Student: The target is the PRC barrel domain of ribosome maturation factor RimM from Chromobacterium violaceum: DGEYYWADLIGLSVVNQQGETLGKVDSLLETGANDVLVVKGGDGQQRLIPFVDQYVLEVVPAEGRILVDWGLDY

The starting antibody Fv, numbered sequentially along each chain, is: VH: QVQLVQSGAEVKKPGASVKVSCKGSGYTFTRHFLHWVRQAPGQRLEWIGEINPYNGKTYYNQKFKGRVTLTVDISASTAYMELSSLRSEDTAVYYCARLEIPPYSGIAFDVWGQGTLVTVSS VL: DVVMTQSPLSLPVTPGEPASISCRSSQSVELTPGLNLLNWYLQKPGQSPQLLIYGASNRASGVPDRFSGSGSGTDFTLKISRVEAEDVGVYYCMQVLYAPFTFGQGTKVEIK

Backbone model:
């Protein structure tokens, strides 16, 4: 419940609560210790966002997006 | 300024337990995972495990299976590491470290506590 | 477990001269092209470790530009272009891709 196939997350646009686009999901890191989204931005930066409910607020594959509590320079 | 301040040195006998504290200040305690690392004399650093202070969820190095417990007291901005069934080879400096995800990609421990020497001797 | 191997283990240097430290991992620590989860730390005598380099090549805040990191996959290098007296200590590489996270043996840099 709230679970997603990892392949369904690839390519989704990642936006924060301020309406800023952080990039698109490029891949996921599953270490057991740190499960994170690898997000590639148009600014050439890669961001690692912990894949936990405190930061990943909403996953909306039908709209091609993920809402996060994460800053551009976090 | 971001700081992690640990409790003082401990001397323990084999079979006992030790609980080391790590108090964070200068940042929002619940927004950063905390990790624990130890260093036996003359040895490399060794990762023990992590805790998410937001929800208390933990992940442990299997080497410490069944002997380590990580906890937090959010109201005191303090994390704890308890290691039980101590052996002489557990003699080490124990560090807490804050996980940071820097803006240009990566995962790193950017701030470390000062370390807590735990000596286990009979 | 991913084994991290550093060389040399001891590196006596003359102030003002360059230093180079190698770190090799038993398996790739590159998650995607350009994302190498490899860090470098310095532990000065009597101190806790301090972050120097993250993501193989990015300097942490406050780290002088004489420190640089390079490499990808399994082979990484830390360079100090001109060693200063304050740079003495033990340098560790660390991988953070696969739990348990693991460190190299350390490279002790000292002034000769």
């Amino acid at each position: 419940d709230g679970e997603y196939y990892w392949a369904d997350l690839i390519g989704l646009s990642v936006v924060n609560q301020q309406g800023e686009t952080l990039g698109k999901v490029d891949s996921l890191l599953e270490t057991g210790a740190n499960d994170v989204l690898v997000v590639k931005g148009g600014d050439g930066q890669q961001r690692l966002i912990p894949f936990v409910d405190q930061y990943v607020l909403e996953v909306v594959p039908a709209e091609g997006r993920i809402l996060v509590d994460w800053g551009l320079d976090y | 300024q971001v700081q992690l301040v640990q409790s003082g040195a401990e001397v323990k006998k084999p079979g006992a337990s030790v609980k080391v504290s790590c108090k964070g200040s200068g940042y929002t305690f619940t927004r950063h995972f905390l990790h624990w690392v130890r260093q036996a004399p003359g040895q490399r650093l060794e990762w023990i495990g992590e805790i998410n202070p937001y929800n208390g969820k933990t992940y442990y190095n299997q080497k410490f299976k069944g002997r380590v417990t990580l906890t937090v007291d959010i109201s005191a901005s303090t994390a704890y590491m308890e290691l039980s069934s101590l052996r002489s080879e557990d003699t080490a400096v124990y560090y807490c470290a804050r996980l940071e995800i820097p803006p240009y990609s990566g995962i790193a421990f950017d701030v470390w506590g000062q370390g807590t020497l735990v000596t286990v001797s009979s | 477990d991913v084994v991290m191997t550093q060389s040399p283990l001891s590196l006596p240097v003359t102030p003002g001269e360059p230093a180079s430290i190698s770190c090799r991992s038993s398996q790739s620590v590159e998650l995607t092209p350009g994302l190498n989860l490899l860090n470098w730390y310095l532990q000065k005598p009597g101190q806790s470790p301090q972050l120097l380099i993250y993501g193989a090549s990015n300097r942490a805040s406050g780290v002088p530009d004489r420190f640089s990191g390079s490499g990808s996959g399994t082979d990484f290098t830390l360079k100090i272009s001109r060693v200063e007296a304050e740079d003495v200590g033990v340098y560790y590489c660390m991988q953070v891709l696969y739990a348990p996270f693991t460190f190299g043996q350390g490279t002790k840099v000292e002034i000769k």

How does it sit on the target?

Tutor: The structures and effects here are all model predictions, untested by experiment. Heavy-chain I101 in CDR-H3 rests on a hydrophobic patch of target L48, P50 and W70. Heavy-chain R31 forms a salt bridge with target D69, while heavy-chain N52 and the backbone of heavy-chain T30 hydrogen-bond to target Q54. Heavy-chain Y59 covers the target loop at G32 and A33, and light-chain L31 and L97 lie against target L29.

Student: Before I put light-chain L31H on the order sheet, tell me: does it hurt predicted binding?

Tutor: No, it actually helps in the model. In CDR-L1, leucine only leans on target L29. Histidine keeps that contact and hydrogen-bonds to target S27 and the L28 backbone, which probably suits this strand's exposed polar groups. Elsewhere, hydrogen bonds form from heavy-chain E50 to target N34 and from light-chain A99 to target T31, while light-chain T32 loses its bond to target Q46. This becomes the working design.

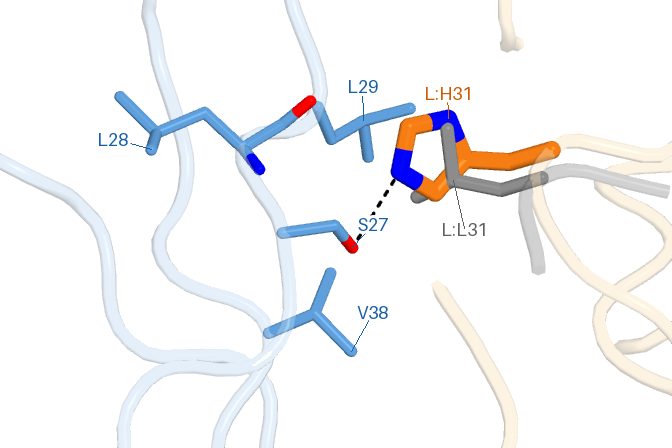
Light-chain L31H is shown with the old side chain gray, the new one orange, and target S27, L28, L29 and V38 blue. Only one of the repeated predictions is pictured each time, with dashes for its possible hydrogen bonds; the description keeps to bonds found in a majority of the models.

Student: Tighter or looser binding after heavy-chain P103S?

Tutor: Looser, by prediction. This CDR-H3 proline only grazes target D73 and Y74, and serine makes no lasting contact. The contacts explain little, so the cause may lie in the loop's shape.

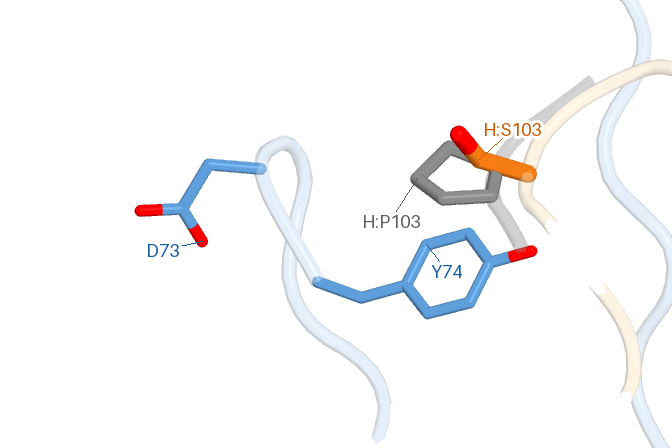
Heavy-chain P103S is shown with target D73 and Y74.

Student: Is the light-chain H31Q candidate worse at binding than the working design?

Tutor: Yes, it is predicted to be worse. Glutamine still hydrogen-bonds to target S27 and touches L29, but loses the bond to the target L28 backbone. Polarity alone seems insufficient; histidine's ring may place its nitrogens better, so histidine stays.

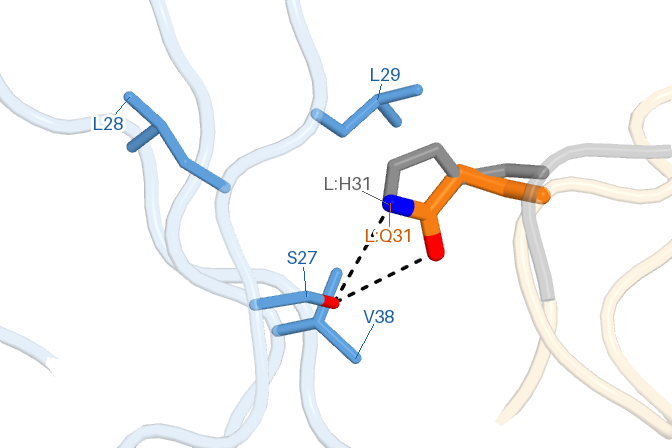
Light-chain H31Q is shown with target S27, L28 and L29.

Student: Before I order heavy-chain R31L, does it hurt binding?

Tutor: Yes, predicted binding suffers. Leucine in CDR-H1 keeps the backbone hydrogen bond to target Y55 and rests against target Q54 and Y55, but cannot replace arginine's salt bridge to target D69. Losing that charge pair is the likely cost.

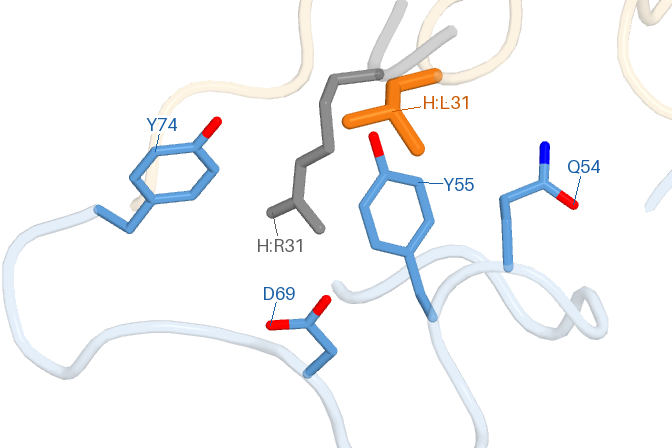
Heavy-chain R31L is shown with target Q54, Y55 and D69.

Student: Tighter or looser after light-chain L35F/L97T?

Tutor: Neither, really, in the model. In CDR-L1, phenylalanine meets target L48 as leucine does. In CDR-L3, threonine only brushes target L29, where leucine sits against it. Light-chain H31 also loses its bond to the target L28 backbone. The swaps' effects cannot be separated, and neither is kept.

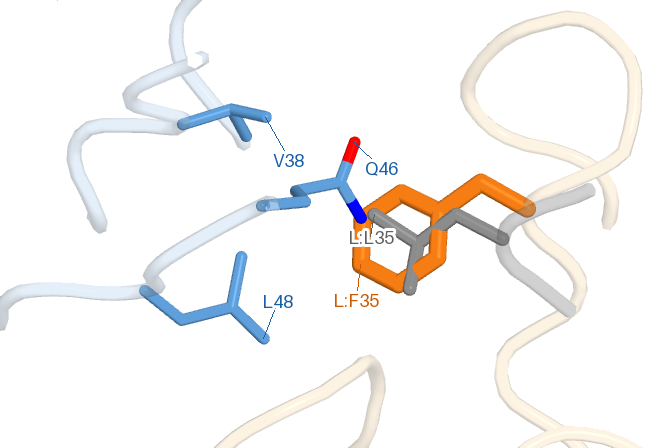
Light-chain L35F is shown with target V38, Q46 and L48.

Student: Does the heavy-chain Y104E candidate bind worse than the working design?

Tutor: No, they're predicted to be comparable. The CDR-H3 tyrosine lies against target Q45, whereas glutamate finds no stable partner. That suggests the ring's contact contributes little. The working design keeps tyrosine.

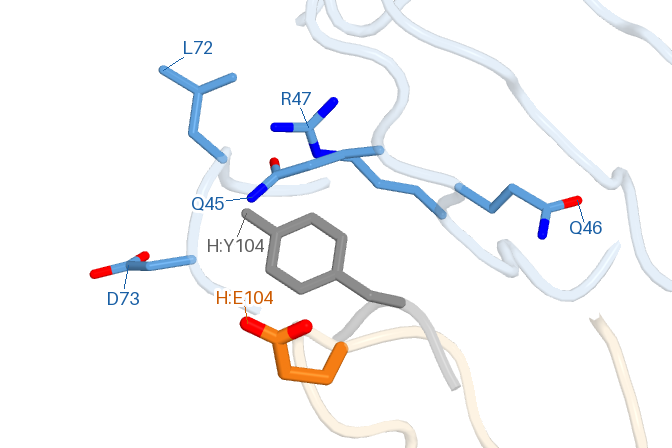
Heavy-chain Y104E is shown with target Q45, Q46 and R47.

Student: Before heavy-chain Y104R goes on the order sheet, does it hurt binding?

Tutor: No, it's essentially neutral in the prediction. Arginine gives up target Q45 and only skims target L48, while heavy-chain I101 loses its own contact there. With either charge tolerated, this position looks permissive, but the swap is not carried forward.

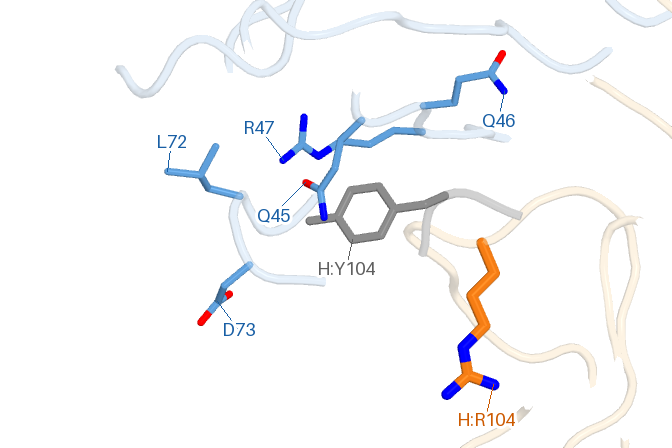
Heavy-chain Y104R is shown with target Q45, R47 and D73.

Student: Tighter or looser binding after heavy-chain Y54R?

Tutor: Looser, the model says. The CDR-H2 tyrosine lies across target D53 and Q54. Arginine stays against target Q54 and forms a salt bridge with D53, so the contacts alone don't explain the drop. Perhaps the charge pair cannot repay the cost of shedding water and ordering a flexible side chain, while a flat ring fits this loop readily.

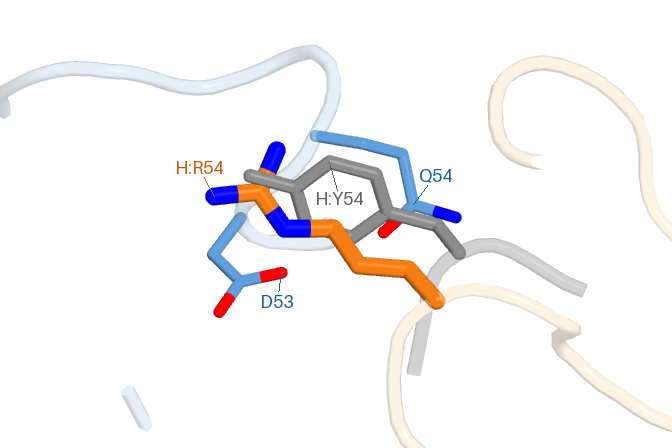
Heavy-chain Y54R is shown with target D53 and Q54.

Student: Is the heavy-chain I101F candidate worse at binding than the working design?

Tutor: No, it's predicted to be far better. Phenylalanine keeps isoleucine's contacts with target L48, P50 and W70 and also reaches target V36. The larger aromatic side chain probably fills this hydrophobic patch more completely, hiding more nonpolar surface from water. It joins light-chain H31 in the working design.

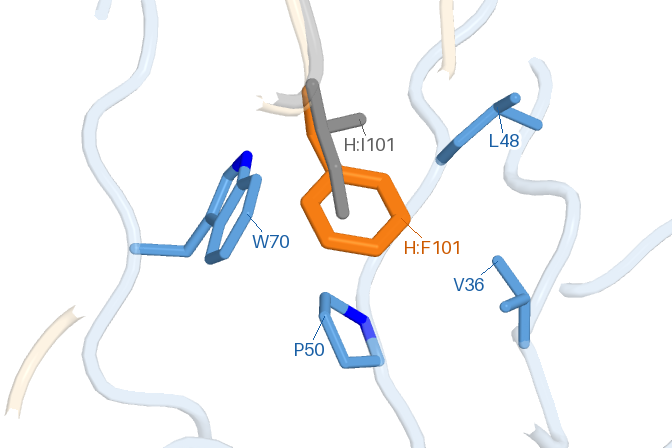
Heavy-chain I101F is shown with target V36, L48, P50 and W70.

Student: Before I order light-chain A99P, does it hurt binding?

Tutor: Yes, modelled binding suffers. This CDR-L3 alanine makes a backbone-to-backbone hydrogen bond with target T31. Proline touches that residue but loses the bond, plausibly because its backbone nitrogen has no hydrogen to donate. Light-chain L97 also comes away from target L29, and light-chain F101 from target T31.

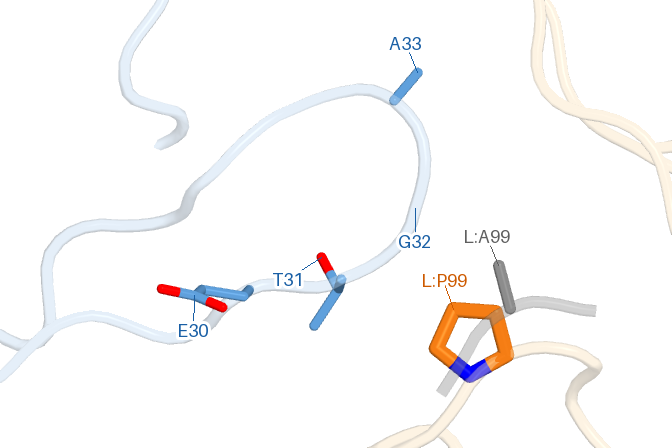
Light-chain A99P is shown with target E30, T31, G32 and A33.

Student: Tighter or looser after heavy-chain G106M?

Tutor: Looser, as computed. Glycine and methionine both make only glancing contact with target L48, and heavy-chain P103 even gains contact with target D73, so the contacts offer no clear reason. CDR-H3 may need glycine's small size or backbone freedom here.

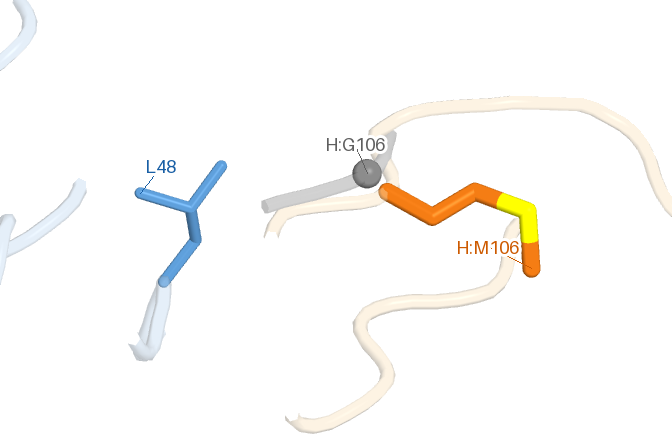
Heavy-chain G106M is shown with target L48.

Student: Does the light-chain L35Q candidate bind worse than the working design?

Tutor: Yes, worse by prediction. Leucine now spans target V38 and L48, while glutamine holds only V38. A polar amide is probably a poor match for these nonpolar strand residues, which fits phenylalanine being tolerated in the earlier paired swap.

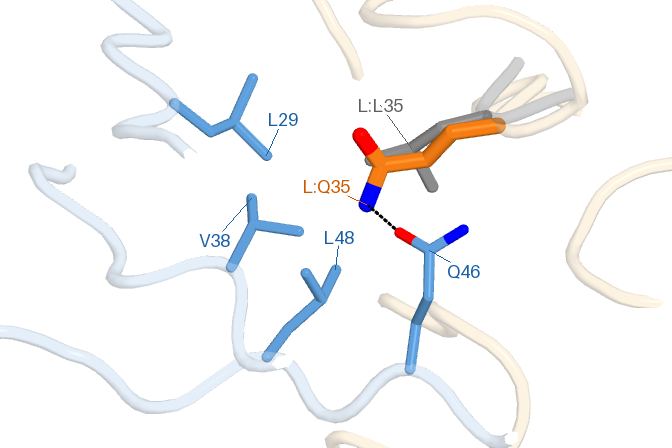
Light-chain L35Q is shown with target L29, V38 and L48.

Student: Before I add heavy-chain P103F to the order, does it hurt binding?

Tutor: No, it's expected to be essentially neutral. Proline now rests on target Y74, while phenylalanine only brushes target Q46, L72 and Y74. So proline itself seems dispensable. Given the serine result, nonpolar character may matter, though that comparison uses an earlier working design. Proline stays.

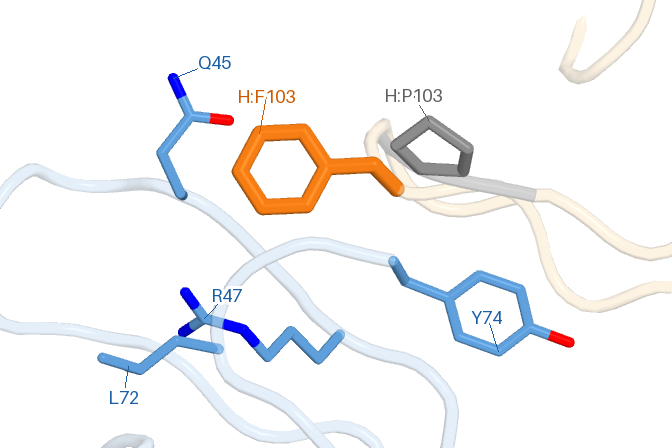
Heavy-chain P103F is shown with target Q45, R47, L72 and Y74.

Student: Tighter or looser binding after light-chain L97M/F101Y?

Tutor: Neither, really, by prediction. Methionine has only faint contact with target L29, which leucine sits against. Tyrosine adds hydrogen bonds to target T31 and N34 but gives up phenylalanine's contact with target A33. Meanwhile, heavy-chain F101 loses touch with target V36. Gains and losses may cancel, and neither swap is kept.

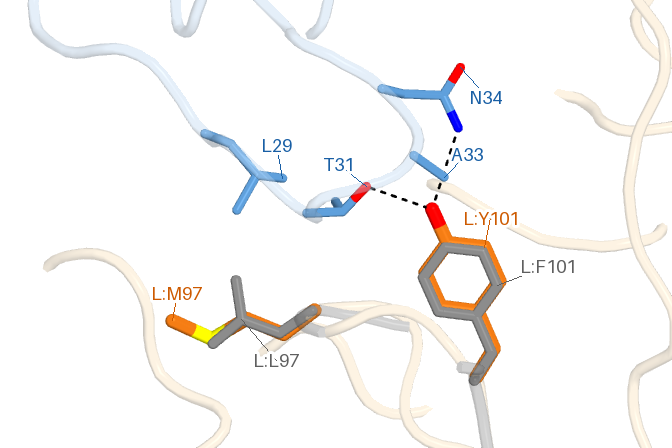
Light-chain L97M/F101Y is shown with target L29, T31, A33 and N34.

Student: Is the heavy-chain E100I/S105G candidate worse at binding than the working design?

Tutor: No, it's predicted to be better. Neither glutamate nor isoleucine at heavy-chain 100 holds a contact with the target. Serine hydrogen-bonds to target Q46 and leans on L48, whereas glycine merely grazes both, so the contacts don't explain the gain. Removing a charge or freeing the backbone might help CDR-H3 settle, but neither swap can take the credit alone. Both enter the working design.

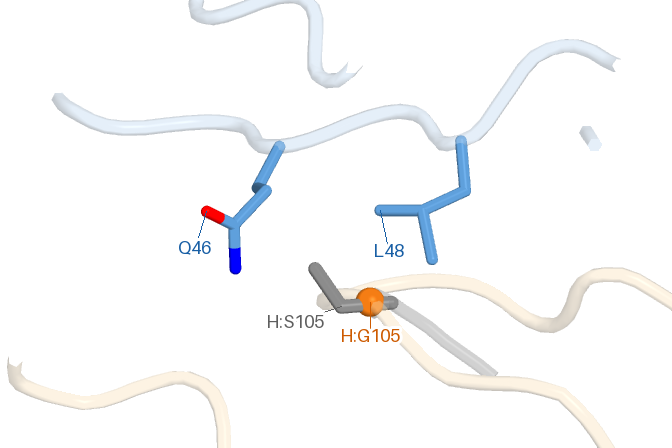
Heavy-chain S105G is shown with target Q46 and L48.

Student: Which design comes out best overall?

Tutor: The one combining light-chain L31H with heavy-chain E100I/I101F/S105G. It is predicted to bind far better than the start, with a confidently modelled interface. Its sequence is: VH: QVQLVQSGAEVKKPGASVKVSCKGSGYTFTRHFLHWVRQAPGQRLEWIGEINPYNGKTYYNQKFKGRVTLTVDISASTAYMELSSLRSEDTAVYYCARLIFPPYGGIAFDVWGQGTLVTVSS VL: DVVMTQSPLSLPVTPGEPASISCRSSQSVEHTPGLNLLNWYLQKPGQSPQLLIYGASNRASGVPDRFSGSGSGTDFTLKISRVEAEDVGVYYCMQVLYAPFTFGQGTKVEIK

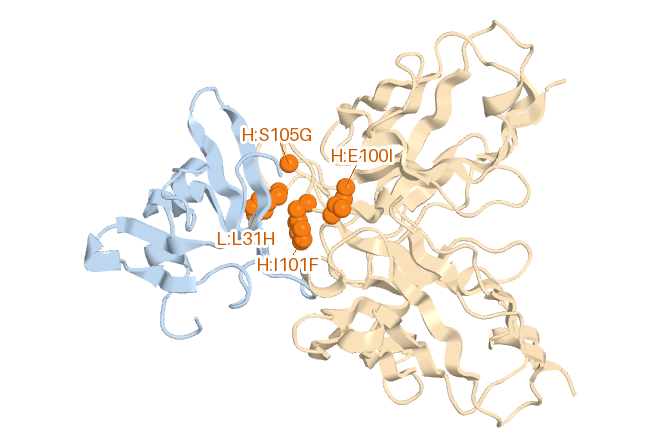
The whole final complex is shown with the target pale blue, the binder pale orange, and side chains that differ from the start as orange spheres.

Student: So what does this target want from a binder?

Tutor: The predictions favor hydrophobic cover for the target's strands, above all phenylalanine at heavy-chain 101 against target V36, L48, P50 and nearby W70. A nonpolar side chain at light-chain 35 extends that cover to target V38.

Around this patch, they favor well-placed partners: histidine at light-chain 31 for target S27 and the L28 backbone, arginine at heavy-chain 31 for target D69, and tyrosine at heavy-chain 54 against target Q54. Light-chain 99 should keep a backbone able to bond with target T31. In CDR-H3, they favor heavy-chain I100 and G105 taken together, while heavy-chain 104 accepts either charge.

They argue against proline at light-chain 99, glutamine at light-chain 31 or 35, leucine at heavy-chain 31, serine at heavy-chain 103 and methionine in place of heavy-chain G106. And as heavy-chain Y54R shows, a new salt bridge need not improve predicted binding, so weigh each new contact against what the swap removes.